# Shaping an antibody interface for an ABM domain protein

The target is an ABM domain-containing protein from Oscillospiraceae, and the sequence used may be just one domain of it. The binder is an antibody Fv, with VH and VL each numbered sequentially.

Target: MLLLSVKYTARPGGGEKFVREITDSGILDAVRAEDGCISYDYYFSAESPDTVLLIEKWASPEQQEAHIQSAHMAELMNIKEKYILNTAVEKVVL

Starting design: VH: EVKLEESGGGLVQAGGSMKLSCVASGFEFSKFYMNWVRQSPEKGLEWVAEIRTKHKNYATHYAESVKGRFSISRDDSRSTVYLQMNNLRAEDTGIYYCTRIVFFLYFSIQYWGQGTSVTVSS VL: DIVLTQSPASLAVSPGQRATISCRPSESIKKDDQYLLNWFQQKPGQPPKLLIYAASFLRSGVPARFTGSGSGTDFSLNIHPMEEDDIAMYFCQQTLRRPFTFGGGTKLEIK

The predicted pose of the binder on its target:
């Protein structure tokens, strides 16, 4: 099982817009329907809604690699460009 | 199963022209940037060109060594990327690979075709 | 352009021993907290195959005997234990900015 912690730093006022656009476009539902997606959840920092944490759990590394190559993730990158200044990723094998 | 199949290589005289094709399958081609990379014994691996998606207005980028002579294009309806090569030189000799490079969260996943051989004779 | 200097140009290693290949970019290839360096294996008559991305992340299906490490401008690929199937050319690549550049390659052989 693979866990990813993705921390986004958004432009001022961009954190909630980022998550809303991903949700409203159907990308979030598409990700959660992927084979091997155990969970895929967004959180906002208590100190700032422009600090967004994404926690992902995948059944296998192969399924996570298929995920990042999906068309809906290519579309997510277009949305990310609008709102996100910095991204930090940690990867843990469980 | 991502598949990239290059064609159109062969022997060409210096100063001549050649057009390479790469047919893609196994993914939604129109959503991904496409690239050409070449390999020669003397210069090794060299990135040559990139073409972006419709969302990016099909923007193109070229290595300085081919700028003004090579033109990358794509046909999304045919899942095909092209490389038009003009005013060919001996140093353009090599194997030309079609590649799909996916950048996501600083992860880089790359698929490469089998390559097509280009020989530029003097 | 970011120049990648690979060393050695050629390396012979006995089976079961450790092979170490170095890659040194001419400048930092860091973006955020990640180093944008890839490692490729190429066997004769085949295209390059991605082994390692982001300096240390193993591509799925690649054996655990391959490890990538390093930071700043000093990176390495380790193969331990060395197997006959590992005879190949090895290349590093940076993807921080265009043109995406490659190292000159290292030929790995059986000693």
């Amino acid at each position: 099982m693979l866990l990813l912690s993705v921390k986004y730093t958004a432009r001022p006022g961009g954190g909630e817009k980022f998550v809303r656009e991903i949700t409203d476009s159907g990308i979030l539902d598409a990700v959660r329907a992927e084979d091997g997606c155990i969970s895929y959840d967004y959180y906002f920092s208590a100190e700032s809604p422009d600090t967004v944490l994404l926690i992902e759990k995948w059944a296998s590394p192969e399924q996570q690699e298929a995920h990042i190559q999906s068309a809906h993730m290519a579309e997510l990158m277009n949305i990310k460009e609008k709102y996100i200044l910095n991204t930090a990723v940690e990867k843990v094998v469980l | 199963e991502v598949k990239l199949e290059e064609s159109g290589g062969g022997l060409v005289q210096a100063g001549g022209s050649m057009k390479l094709s790469c047919v893609a399958s196994g993914f939604e081609f129109s959503k991904f940037y496409m690239n050409w990379v070449r390999q020669s014994p003397e210069k090794g691996l060299e990135w040559v060109a990139e073409i972006r998606t419709k969302h990016k207005n099909y923007a193109t980028h070229y290595a300085e060594s081919v700028k003004g002579r090579f033109s990358i294009s794509r046909d999304d309806s045919r899942s095909t990327v092209y490389l038009q090569m003009n005013n060919l030189r001996a140093e353009d000799t090599g194997i030309y690979y079609c590649t799909r490079i996916v950048f996501f969260l600083y992860f880089s996943i790359q698929y490469w075709g089998q390559g097509t051989s280009v020989t530029v004779s003097s | 352009d970011i120049v990648l200097t690979q060393s050695p140009a050629s390396l012979a290693v006995s089976p079961g021993q450790r092979a170490t290949i170095s890659c040194r970019p001419s400048e930092s290839i860091k973006k955020d907290d990640q180093y944008l360096l890839n490692w490729f294996q190429q066997k004769p008559g085949q295209p390059p195959k991605l082994l390692i991305y982001a300096a240390s992340f193993l591509r799925s299906g690649v054996p655990a005997r391959f490890t990538g490490s390093g930071s700043g401008t000093d990176f390495s690929l380790n193969i331990h234990p060395m197997e006959e199937d590992d005879i190949a050319m090895y290349f590093c690549q940076q993807t921080l900015r265009r043109p995406f550049t490659f190292g000159g390659g290292t030929k790995l052989e059986i000693k």

The site combines a helical stretch, from Pro61 to Glu81, with strands carrying Leu4, Val6, Tyr8 and Leu85 to Lys91. Residues labelled VH or VL are the binder's, and all others are the target's. Structures and binding effects alike are computed, not measured, and may be mistaken.

Each trial is compared with the parent sequence, the best design up to that point.

## Trial 1: VH Phe104→Trp

The binder with VH Phe104→Trp is predicted to bind more avidly than the parent sequence. In CDR-H3, the phenylalanine rests against Ile68, Met73, Leu76 and Met77. Tryptophan keeps Ile68 and reaches the strand residue Leu4, while neighbouring VH Leu105 picks up Met77. The larger ring probably spans the hydrophobic surface between helix and strand better. The replacement is carried forward.

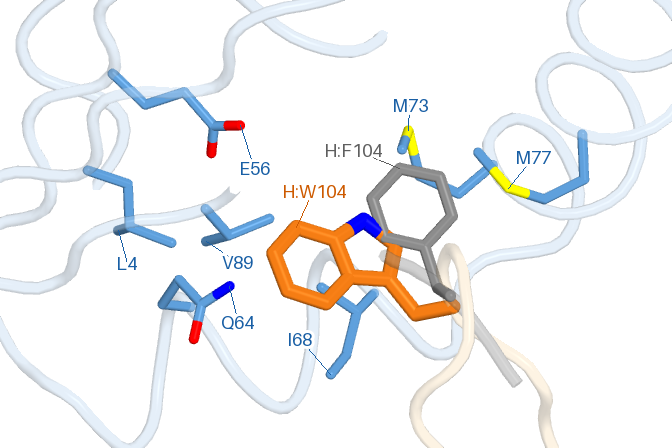
VH Phe104→Trp near Leu4, Ile68, Met73 and Met77, with the old side chain gray, the new one orange and target residues blue. The close-ups each come from a single predicted structure, whose polar contacts are dashed; the text counts only contacts that most of the models share.

## Trial 2: VL Arg59→His

The predicted outcome of VL Arg59→His is essentially no change. In CDR-L2, a salt bridge to Glu65 becomes a hydrogen bond to the same residue, suggesting that a polar partner suffices without a full charge. The parent sequence stands.

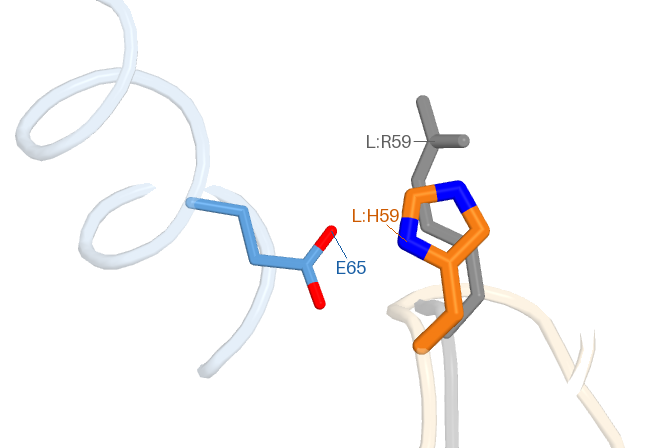
VL Arg59→His beside Glu65.

## Trial 3: VH Lys56→His

VH Lys56→His seems to enhance predicted affinity. This CDR-H2 lysine forms a salt bridge with Glu81, whereas histidine only grazes Asn78 and Glu81. These contacts do not explain the gain. Histidine joins the parent sequence.

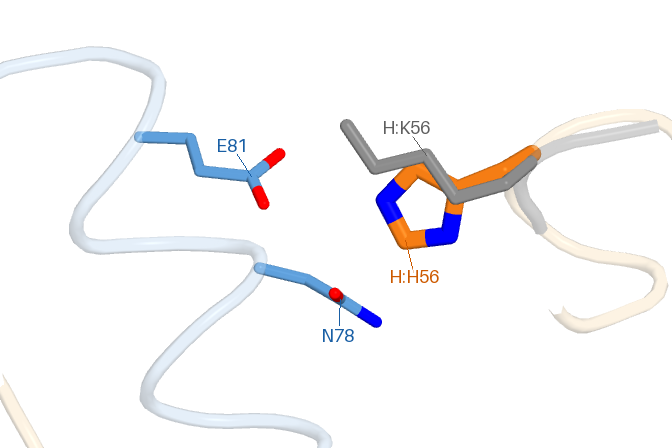
VH Lys56→His near Asn78 and Glu81.

## Trial 4: VH Val102→Phe and VL Gln34→Asn

With VH Val102→Phe and VL Gln34→Asn, the binder is expected to bind less avidly. VH 102 shifts its packing from Gln69 to Ile68 and Ala74. In CDR-L1, the shorter asparagine loses glutamine's hydrogen bond to the Val89 backbone. Either replacement could be responsible, and neither is kept.

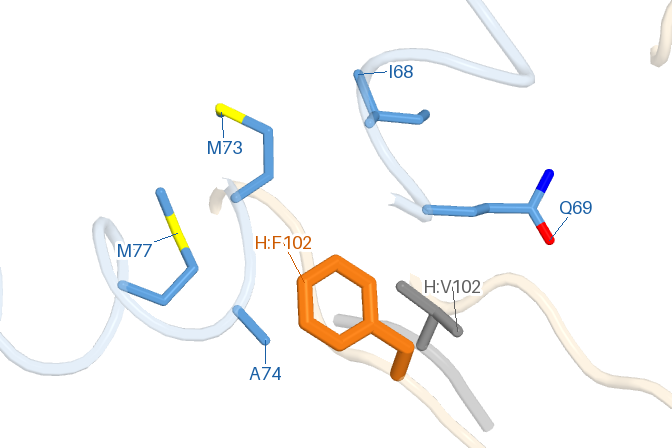
VH Val102→Phe near Ile68, Gln69 and Ala74.

## Trial 5: VL Gln34→Val and VL Leu58→Trp

For VL Gln34→Val with VL Leu58→Trp, the computed outcome is about level with the parent sequence. Valine gives up the Val89 backbone hydrogen bond, and VL 58 only brushes Glu65 before and after. That bond appears dispensable, at least in this pairing. Both replacements are set aside.

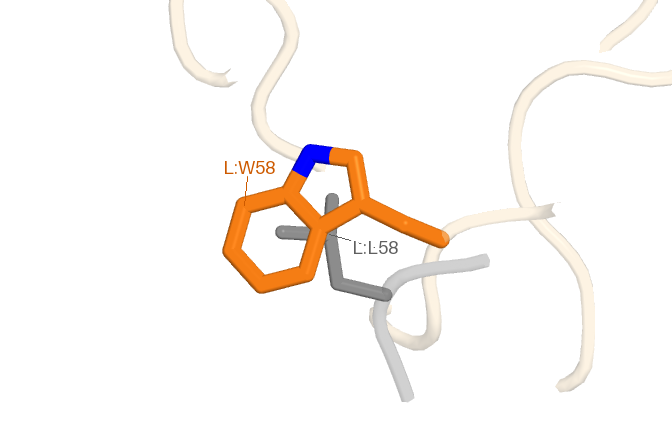
VL Leu58→Trp, with no target residue close enough to be drawn.

## Trial 6: VH Phe32→Tyr and VL Gln34→Val

Together, VH Phe32→Tyr and VL Gln34→Val seem to diminish predicted affinity sharply. The CDR-H1 phenylalanine lies against Gln69, Ala71 and Ala74, but the variant cannot be placed reliably on the target, so its contacts are unknown. Because VL Val34 is tolerated in trial 5, suspicion falls on the added hydroxyl, although tyrosine is not tested alone. The pair is dropped.

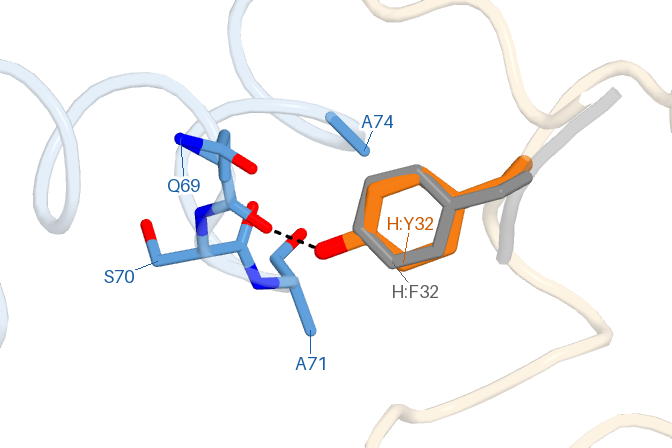
VH Phe32→Tyr near Gln69, Ala71 and Ala74.

## Trial 7: VH Phe103→Lys

The binder with VH Phe103→Lys is predicted to bind less avidly than the parent sequence. Both side chains make only glancing contact with Met77, so the contacts leave the loss unexplained. The parent sequence is unchanged.

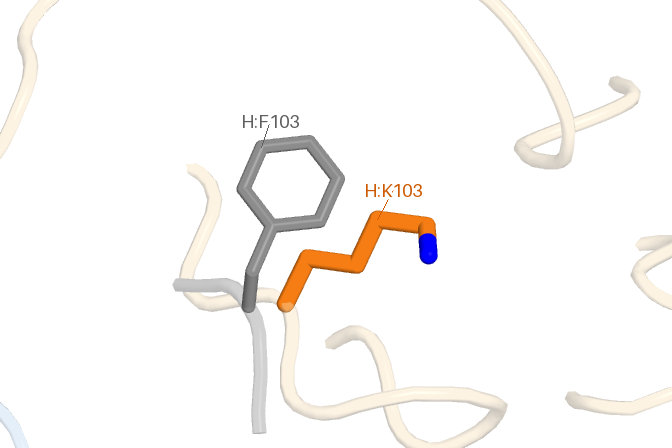
VH Phe103→Lys, with no target residue near enough to show.

## Trial 8: VH His56→Val

The modelled outcome of VH His56→Val is a large loss. Histidine lightly touches Asn78 and Glu81, while valine has no stable contact. Since lysine and histidine both fare better, this position may need a polar group able to reach Glu81. Histidine stays.

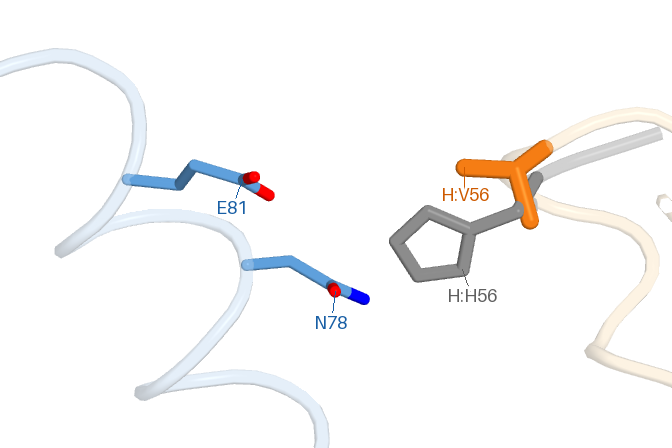
VH His56→Val near Asn78 and Glu81.

## Trial 9: VL Asp33→Leu

VL Asp33→Leu seems to leave predicted affinity intact. Aspartate skims Thr87 and Ala88, and leucine settles against Ala88. Covering such a small side chain presumably offers little, and the replacement is not adopted.

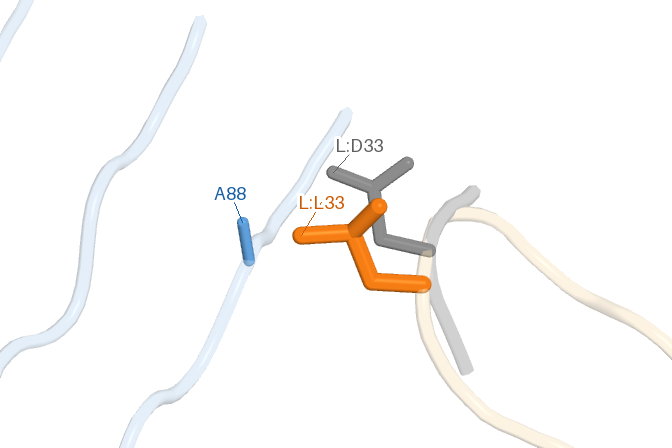
VL Asp33→Leu beside Ala88.

## Trial 10: VH Leu105→Pro

With VH Leu105→Pro, the binder is expected to bind about as avidly as the parent sequence. Leucine touches Val6, Tyr8, Met77, Lys80 and Thr87. Proline covers only Thr87 and Val89, but VH Trp104 takes over Val6, which may compensate. Leucine is retained.

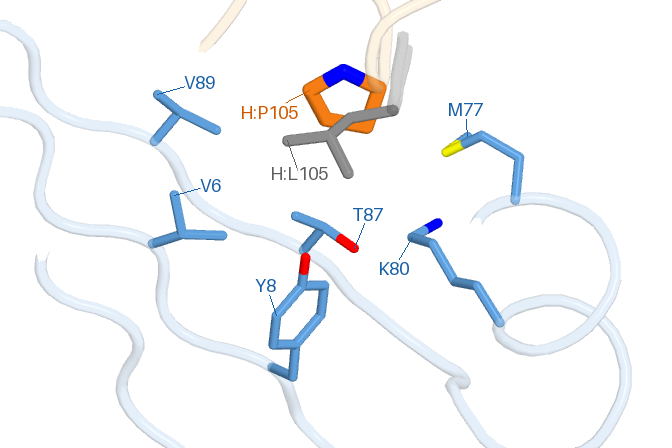
VH Leu105→Pro among Val6, Tyr8, Met77, Thr87 and Val89.

## Trial 11: VL Asp33→Glu and VL Phe57→Trp

The predicted outcome of VL Asp33→Glu with VL Phe57→Trp is an improvement. Glutamate makes no lasting contact, while the CDR-L2 tryptophan adds Val89 to phenylalanine's packing on Lys91. Meanwhile, VH Phe107 and VL Gln34 lose their contacts with Val89, and VH Tyr106 its packing on Thr87. Broader aromatic cover of the strand is a plausible cause, but neither replacement is isolated. Both are carried forward.

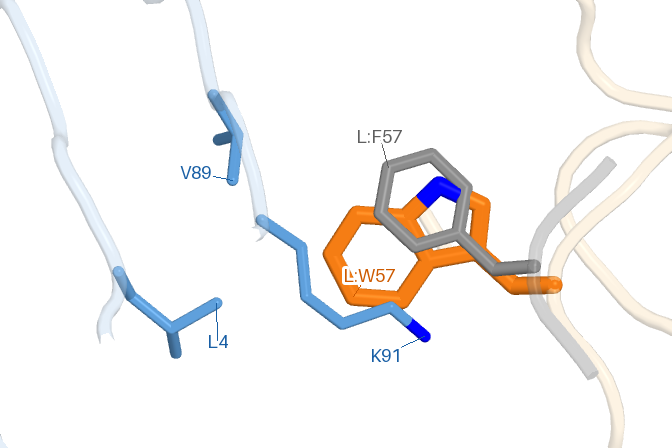
VL Phe57→Trp near Leu4, Val89 and Lys91.

## Trial 12: VH Tyr106→Phe and VH Ile109→Tyr

VH Tyr106→Phe with VH Ile109→Tyr seems to leave computed affinity much as it is. VH 106 remains marginal, near Lys80 and Thr87. VH Tyr109 keeps isoleucine's packing on Ile68 and Gln69 and adds a hydrogen bond to Glu65, but VL Arg59 loses its salt bridge there. Exchanging one partner of Glu65 for another may cancel out. Neither replacement is kept.

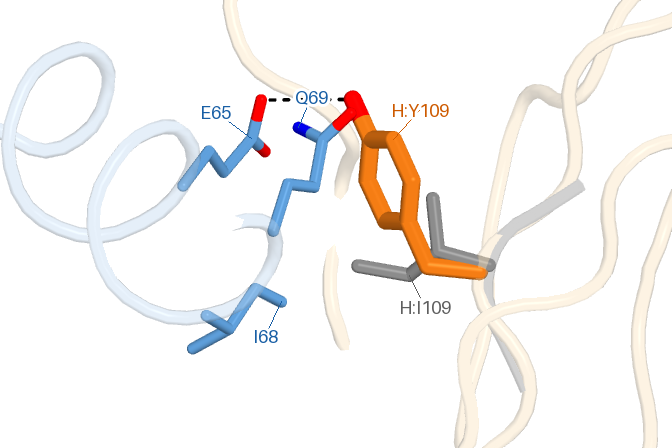
VH Ile109→Tyr near Glu65, Ile68 and Gln69.

## Trial 13: VH Arg100→Tyr and VL Asp32→Glu

The binder with VH Arg100→Tyr and VL Asp32→Glu is predicted to bind less avidly. Tyrosine preserves arginine's hydrogen bond to Gln69, though VH Phe32 slips off Gln69 and Ala71. Aspartate hydrogen-bonds to Asn86 and the Thr87 backbone, whereas the longer glutamate merely rests on Thr87 and Ala88. Either disturbance could account for the loss, and the parent sequence stands.

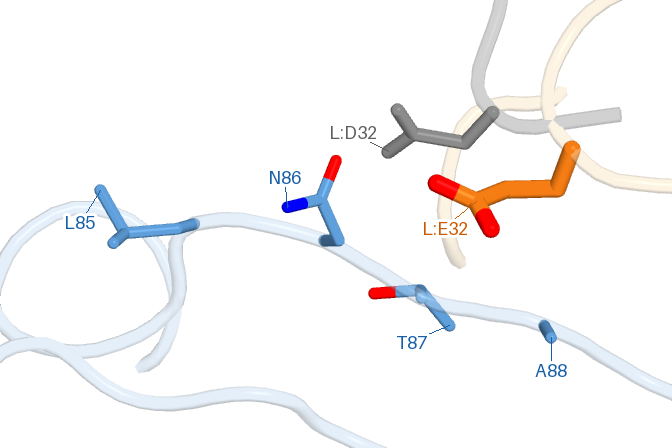
VL Asp32→Glu near Asn86, Thr87 and Ala88.

## Trial 14: VH Phe103→Lys and VH Ser108→Lys

For VH Phe103→Lys with VH Ser108→Lys, the modelled outcome is an improvement. Where phenylalanine grazes Met77, VH Lys103 now forms a salt bridge with Glu81. VH 108 has no consistent contact as either residue, while VH Tyr106 gains a hydrogen bond to the Thr87 backbone.

In trial 7, VH Lys103 alone makes no such bridge and fares worse. Its effect therefore seems to depend on context, perhaps VH Lys108 or the VL replacements adopted since. Both lysines are carried forward.

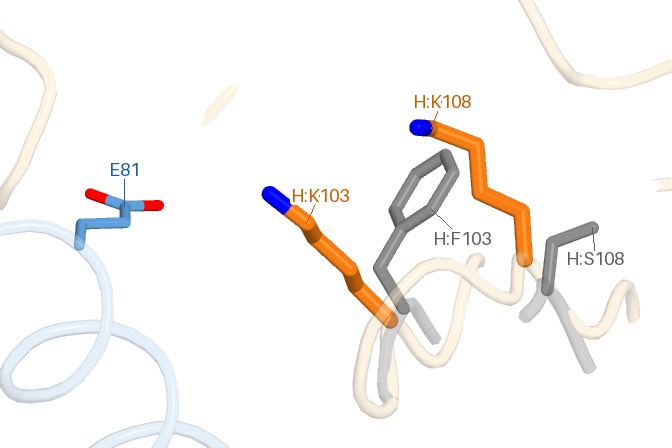
VH Phe103→Lys and VH Ser108→Lys, shown with Glu81.

## Trial 15: VH His55→Tyr

VH His55→Tyr seems to leave predicted affinity intact. Both rings lie against Asn78, and tyrosine adds a hydrogen bond to its backbone. That bond may only repay the cost of displacing water. Histidine is retained.

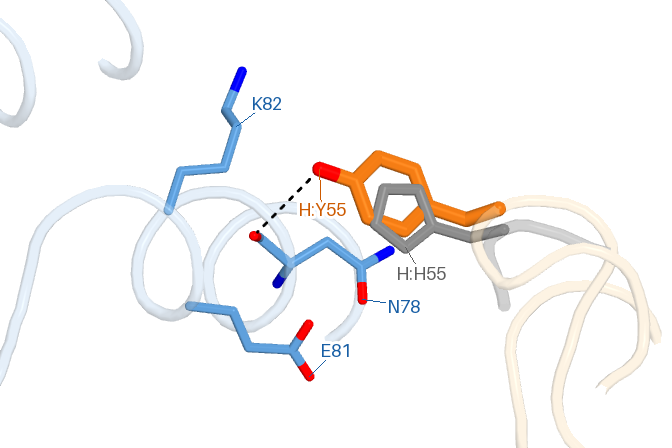
VH His55→Tyr near Asn78, Glu81 and Lys82.

## What the predictions favor

The best design comes from trial 14 and is predicted to bind far better than the start. It carries VH Lys56→His, Phe103→Lys, Phe104→Trp and Ser108→Lys, with VL Asp33→Glu and Phe57→Trp.

Final design: VH: EVKLEESGGGLVQAGGSMKLSCVASGFEFSKFYMNWVRQSPEKGLEWVAEIRTKHHNYATHYAESVKGRFSISRDDSRSTVYLQMNNLRAEDTGIYYCTRIVKWLYFKIQYWGQGTSVTVSS VL: DIVLTQSPASLAVSPGQRATISCRPSESIKKDEQYLLNWFQQKPGQPPKLLIYAASWLRSGVPARFTGSGSGTDFSLNIHPMEEDDIAMYFCQQTLRRPFTFGGGTKLEIK

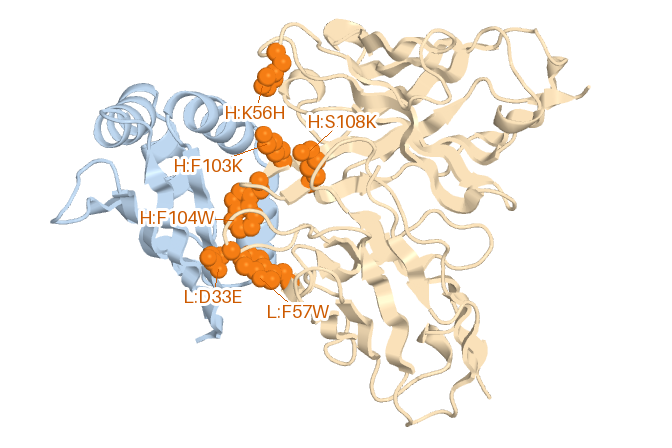
The whole final complex, with the target pale blue, the binder pale orange and side chains that differ from the start as orange spheres.

The predictions favor large aromatics over the target's hydrophobic surface: VH Trp104 on Leu4 and Ile68 and, on evidence from a paired replacement, VL Trp57 on Leu4, Val89 and Lys91. Beside them, VH Leu105 covers Val6, Tyr8 and Met77, although proline is tolerated.

Around this core, the models favor polar partners. In the final complex, Glu81 takes a hydrogen bond from VH His56 and a context-dependent salt bridge from VH Lys103. Glu65 accepts arginine or histidine at VL 59, and Gln69 bonds to VH Arg100. The short VL Asp32 fits Asn86 and the Thr87 backbone.

The clearest thing to avoid is valine at VH 56. Tyrosine at VH 32 is also suspect, as are the pairs in trials 4 and 13, though their members are not tested separately. Extra contacts at VL 33 or VH 55 bring no clear predicted benefit.